Minibinder design against a DUF6894 domain-containing protein

The target is a DUF6894 domain-containing protein from Sphingomonadales.

Target sequence: MADTYPPRSYYFHVRNGQGLIRDEEGQMVSPDKSIRQIAIEGARSVMAADVLEGFLDLSGQIEVDDDRHATILTVRFDEAIVMK

Starting binder sequence: NLAERWNAAATLPPDPEGKTSTRNFIITRFPDGRVRARSVRVGEKPGPPDFLEIGPVREEAPNVYSADIRVNASGQLYRVRYDLETVEATAVIL

Backbone model:
Amino acid sequence: MADTYPPRSYYFHVRNGQGLIRDEEGQMVSPDKSIRQIAIEGARSVMAADVLEGFLDLSGQIEVDDDRHATILTVRFDEAIVMK
Amino acid sequence: NLAERWNAAATLPPDPEGKTSTRNFIITRFPDGRVRARSVRVGEKPGPPDFLEIGPVREEAPNVYSADIRVNASGQLYRVRYDLETVEATAVIL
Repeated sequence: MADTYPPRSYYFHVRNGQGLIRDEEGQMVSPDKSIRQIAIEGARSVMAADVLEGFLDLSGQIEVDDDRHATILTVRFDEAIVMK
Repeated sequence: NLAERWNAAATLPPDPEGKTSTRNFIITRFPDGRVRARSVRVGEKPGPPDFLEIGPVREEAPNVYSADIRVNASGQLYRVRYDLETVEATAVIL
């Protein structure tokens, strides 16, 4: 039989100063992709859009839930960028 | 005089394939009175956003705003109404 695992659903929530923005749809992620890297790129994308509006709140984070709705990973915004 | 922000979500009416979706927004009210609504979705690769605002956000009443958007996946146009007092957003097809 195949030695690969099927894709699984993950939910990438955004926590900011106003609360939690829930990812109700989720996405299928194949096992050869990094959940952490997806969350890091998501955090950077949110911050980039915020910076274009002159705003940056490093207290935010991405909270990743699996298909059993358990949080398996948290990536803080300040973990996703290098500050100098 | 700091910008104010809200998280809001709107359930969009079905697209041409009959699918509904909920879209998340960050709404920012700047000290100069401008209001913007920006889509939020994590897990997509860098690239075009889920939707684009078409034209300016309009104030219809105190704390009530509307904007027109085009969803990139379908091209479908919607009018979204934001009520910042109740933190609710609704949408109709244009």

All structures and binding changes here are computed predictions, not measurements.

1. The binder receives R5M/I26E. R5 forms salt bridges with target D50 and E53 and rests on F55, while I26 lies against target I21. Predicted binding drops sharply, and the starting sequence remains the parent. The mutant cannot be placed reliably. Methionine cannot pair with acids, and glutamate brings charge to a hydrophobic contact, so either change could be responsible.

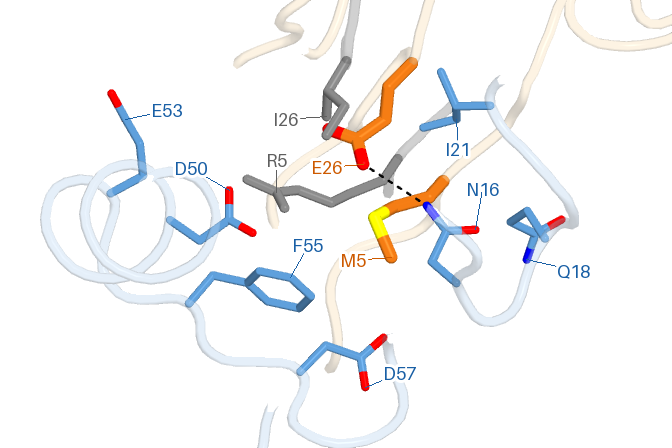
R5M/I26E near target I21, D50, E53 and F55, with old side chains gray, new ones orange and target residues blue. Each close-up shows one of several predicted models, with close polar atoms joined by dashes; some don't hold up in repeat predictions, and the text doesn't count them.

2. In I26R/V42L, the outgoing I26 contacts target I21 and V42 contacts target F12. The mutant is a large predicted step backward from the parent sequence. No dependable pose emerges. Arginine may suit I21 poorly, or leucine may crowd F12.

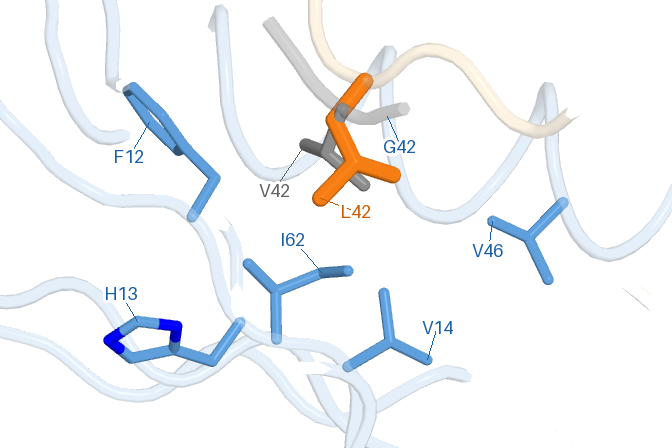
V42L near target F12, V14 and I62.

3. N7I/N24D/R38H/P46H replaces both asparagines flanking target I21: N7 hydrogen-bonds to target N16, and N24 to the R22 backbone. R38 lies on target A49 and pairs with D50 and E53, while P46 has no stable partner. The set is predicted to be strongly unfavorable for binding. The pose is uncertain, but histidine, shorter and mostly neutral, probably cannot replace arginine's salt bridges.

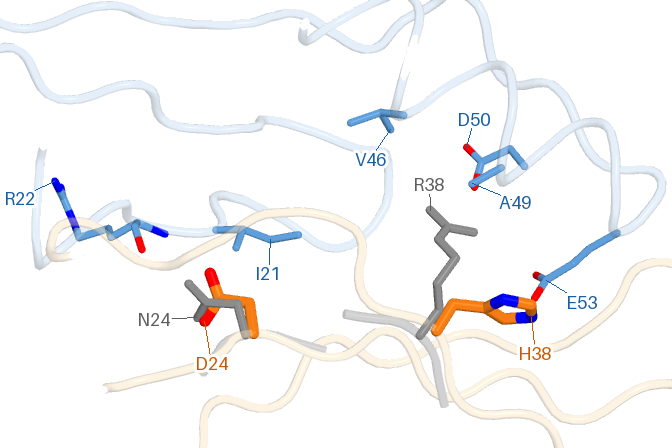
R38H and N24D near target I21, R22, D50 and E53.

4. N24M/I26V/R38H/G43Q alters N24 and I26, both on target I21, along with the salt-bridging R38 and G43, which grazes target Q27 and I38. The binder is expected to bind far less tightly. Its placement is unresolved. R38H recurs as a suspect, though methionine also lacks the amide that can hydrogen-bond to the target backbone.

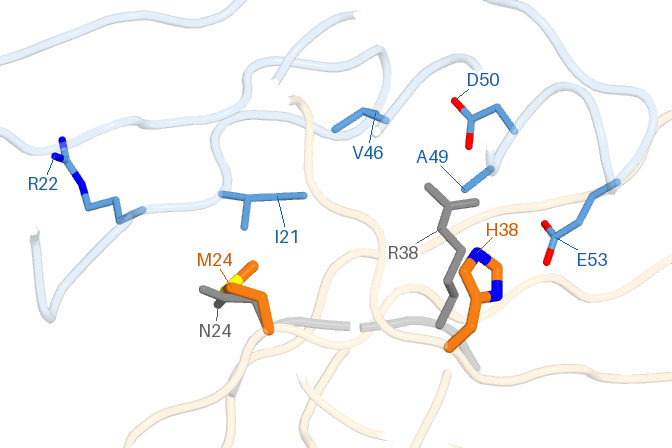
R38H and N24M near target I21, R22, D50 and E53.

5. With I26W/R38N/V40M/R41L, the residues replaced are I26 and V40 on target I21, R38 at target D50 and E53, and R41, which pairs with target E25. Modelled binding falls steeply. No convincing complex forms, plausibly because positive charge disappears opposite the acids while bulk increases around I21.

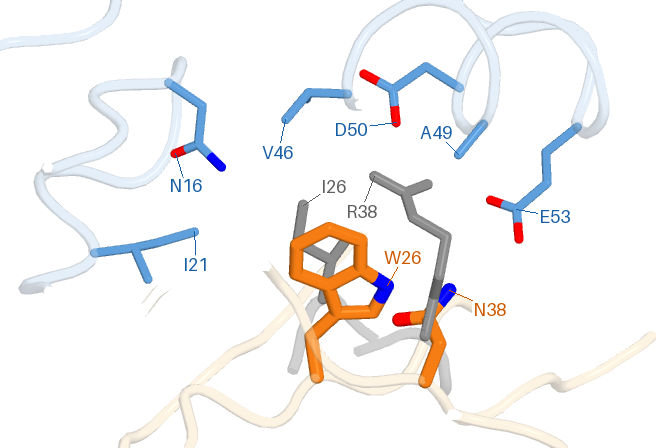
R38N and I26W near target I21, D50 and E53.

6. N7Y/G43E changes N7, which contacts target N16 and I21, and G43, at the fringe of target Q27 and I38. This is a major predicted setback relative to the parent sequence. The binding mode is unclear. Tyrosine may be too large for the site, or the loop may need glycine's flexibility.

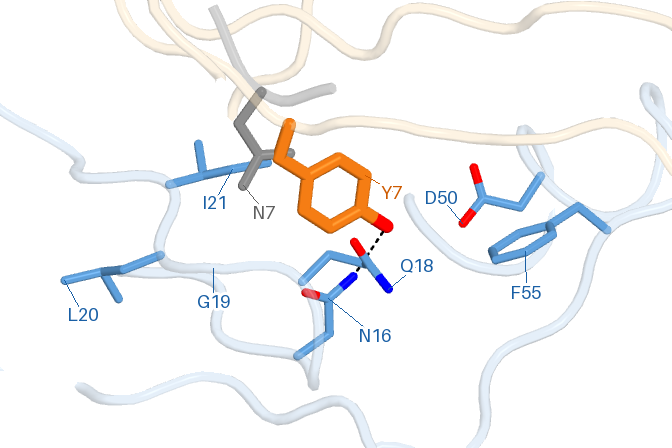
N7Y near target N16, Q18 and I21.

7. R5M/R41E exchanges the arginines that pair with target D50 and E53 (R5) and target E25 (R41). The changes are computed to be highly unfavorable for binding. There is no trustworthy pose. Both remove positive charge, and E41 would probably repel the target's acidic loop.

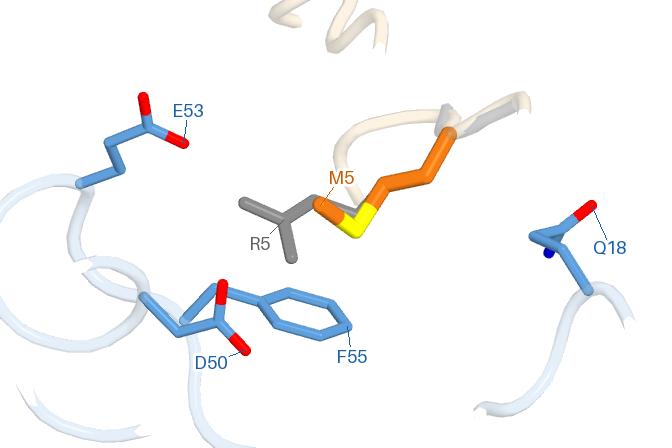
R5M near target D50, E53 and F55.

8. In A3P/S21T/R41K/V92E, only R41 has a steady partner beforehand, target E25. The binder is expected to bind more tightly, and this mutant becomes the parent sequence. P3 settles on target F55 and K41 pairs with target D23, while T21 and E92 stay out of contact. R5 loses its bridge to target E53, and V40 leaves target I21. Added packing and a repositioned charge may outweigh these losses, but no change is isolated.

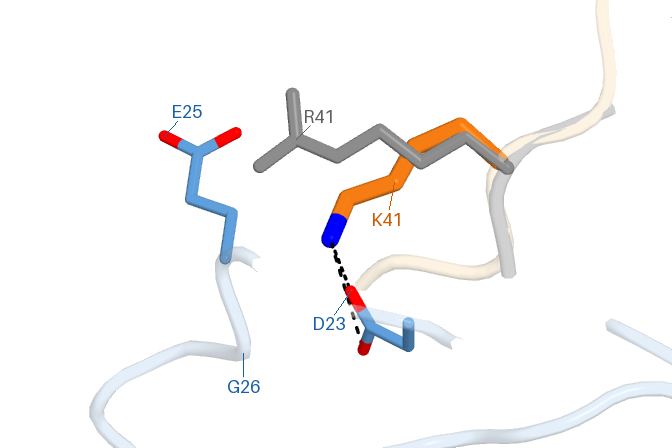
R41K near target D23, E25 and G26.

9. E17A/Y82F changes binder residues with no persistent target contact. Predicted binding rises, and both changes are carried forward. Neither new side chain reaches the target, although N7 now also leans on target Q18. Removing an acid may help against this acidic surface, but the contacts do not clearly explain the gain.

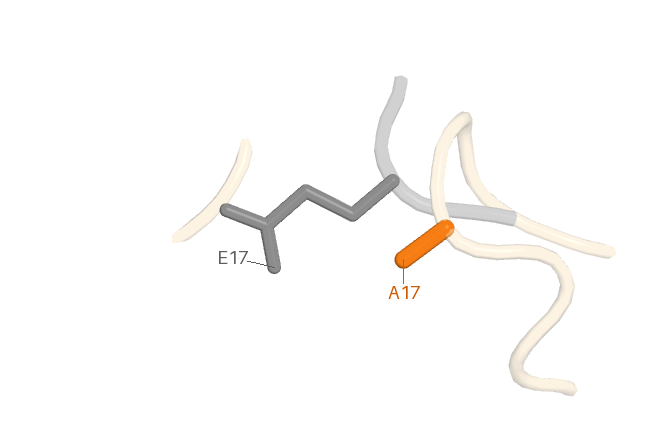
E17A, with no target residue near enough to draw.

10. Next is R5Q/I26A/R36N/K41L. In the current parent model, R5 contacts target Q18, F55, D50 and again E53, and I26 contacts target I21. R36 pairs with target E53, and K41 with target D23 while hydrogen-bonding to the G26 backbone. In predicted binding, the mutant falls far behind the parent sequence. Q5 and N36 offer hydrogen bonds to D50 and E53 in place of salt bridges, A26 loses I21, and L41 only brushes target V46. New contacts elsewhere, including V42 with target I62, apparently cannot offset the lost charges and packing.

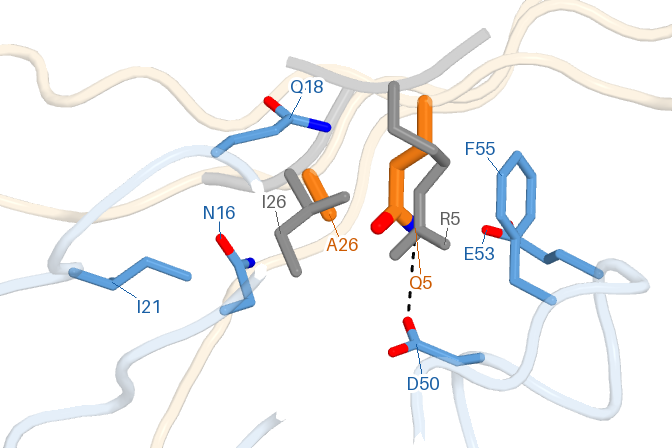
R5Q and I26A near target I21, D50, E53 and F55.

11. R5K/W6V/F30Q/R38L involves R5 and R38, both paired with target D50 and E53, plus W6, which skims target Q18, and F30, which rests on target E53. The combination is predicted to be very unfavorable for binding. No reliable arrangement is found. Lysine preserves one charge, but leucine removes the other, and losing the aromatic rings may cost packing.

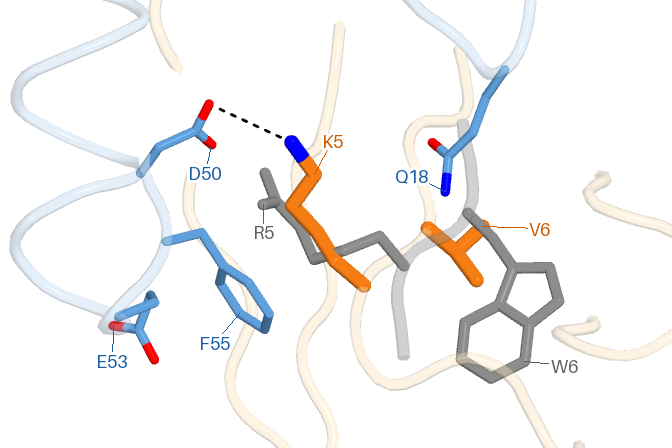
R5K and W6V near target Q18, D50, E53 and F55.

12. In P3A/N7S/I54Q/L94Q, the main contact residue is N7, which hydrogen-bonds to target N16 and touches Q18 and I21. P3 now only grazes target E53, and I54 and L94 have no steady partners. Much weaker binding is expected. S7 retains only I21, R5 loses target Q18, and the other new residues make no lasting contact. Serine is probably too short to reach N16.

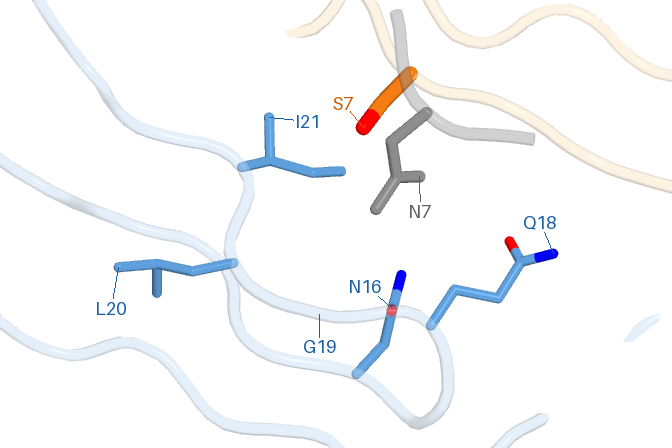
N7S near target N16, Q18 and I21.

13. N7S/I26V shortens N7, at target N16, Q18 and I21, and I26, also at I21. Computed binding drops substantially. S7 again keeps only I21, R5 again loses target Q18, and V26 scarcely reaches I21. The repeated pattern implicates N7S, though valine may add to the loss.

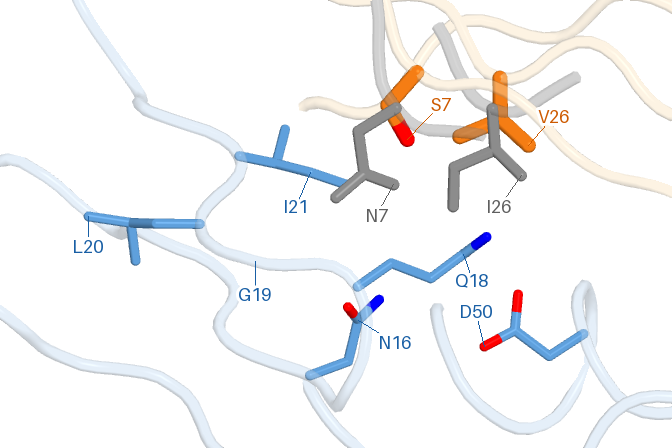
N7S and I26V near target N16, Q18 and I21.

14. T20V/P48D changes binder loop residues that lack stable target contacts. The mutant is a predicted improvement and becomes the parent sequence. V20 and D48 also stay off the target, so contacts do not account for the result. An effect on loop shape is possible.

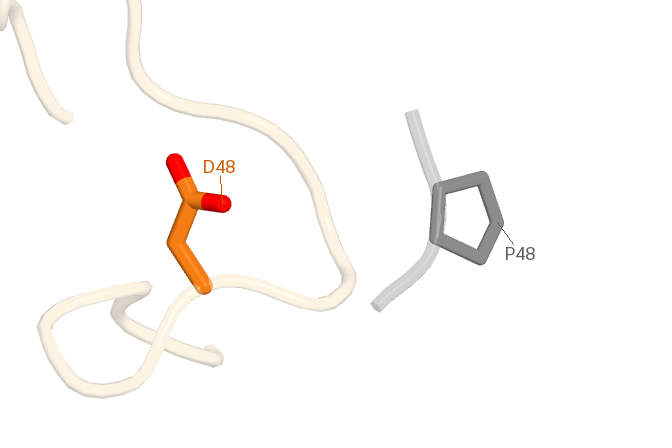
P48D, with no target residue near enough to draw.

15. N7S/R36L/R38K/K41F replaces N7 at target N16, Q18 and I21, and R36, now only marginally at target E53. It also replaces R38, at target V46, A49, D50 and E53, and K41, at target D23, E25 and G26. The set is modelled as strongly unfavorable for binding. The pose is undetermined. Besides the recurring N7S, phenylalanine cannot pair with acids, and lysine may not reproduce arginine's spread of hydrogen bonds.

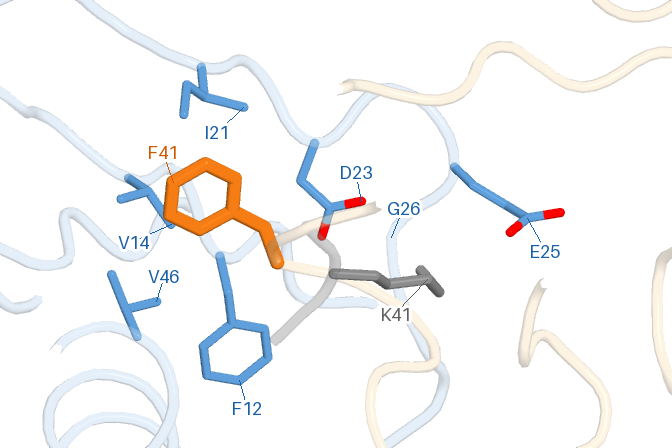
K41F near target D23, E25 and G26.

16. N7R/K41R puts arginine in place of N7, at target N16, Q18 and I21, and K41, at target D23, E25 and G26. The binder is expected to bind much less tightly. R7 keeps N16 and I21 but loses Q18, and R41 keeps E25 and G26 but loses D23. Binder P3 regains target F55, but I26, R38 and V42 lose target I21, V46 and G42, respectively. The larger side chains may shift the whole interface, so extra positive charge alone seems insufficient.

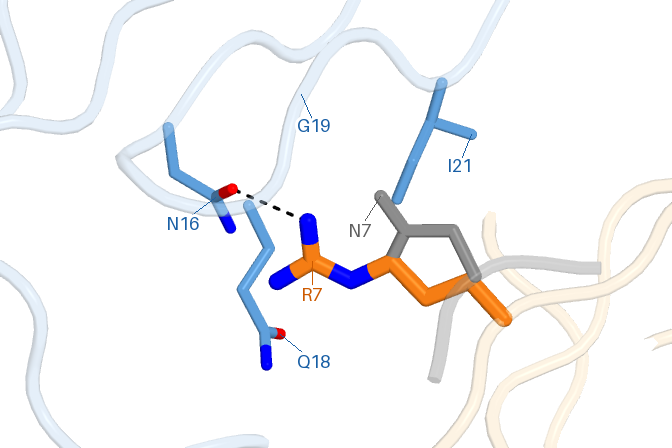
N7R near target N16, Q18 and I21.

The best design is mutant 14, which carries A3P/E17A/T20V/S21T/R41K/P48D/Y82F/V92E. It has a confidently modelled interface and is predicted to bind far better than the starting binder.

Final binder sequence: NLPERWNAAATLPPDPAGKVTTRNFIITRFPDGRVRARSVKVGEKPGDPDFLEIGPVREEAPNVYSADIRVNASGQLYRVRFDLETVEATAEIL

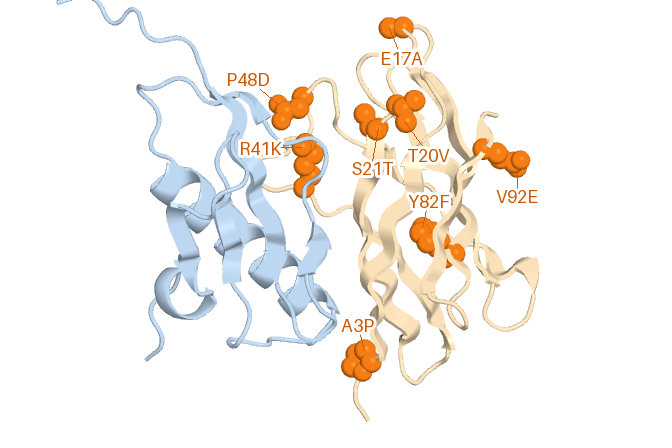
The final complex, with the target pale blue, the binder pale orange and side chains that differ from the start as orange spheres.

The predictions favor positive side chains facing the target's acidic patches: binder R5 and R38 at target D50, R38 also at E53, and K41 at D23 and E25, supported by K19 at E25. Between these patches, they favor a close fit around target I21 from binder N7, N24, I26 and V40, with the asparagines hydrogen-bonding to target N16 and the R22 backbone. Binder V42 supplies a compact hydrophobic contact with target F12 and G42, while T28 and F30 flank target E53.

The predictions argue against neutral or acidic replacements at binder positions 5, 38 and 41, and against shrinking, enlarging or charging positions 7 and 26. Because every mutant combines changes, these preferences are inferred. The predicted gains come from mutants that preserve this core chemistry and mostly alter residues outside the interface.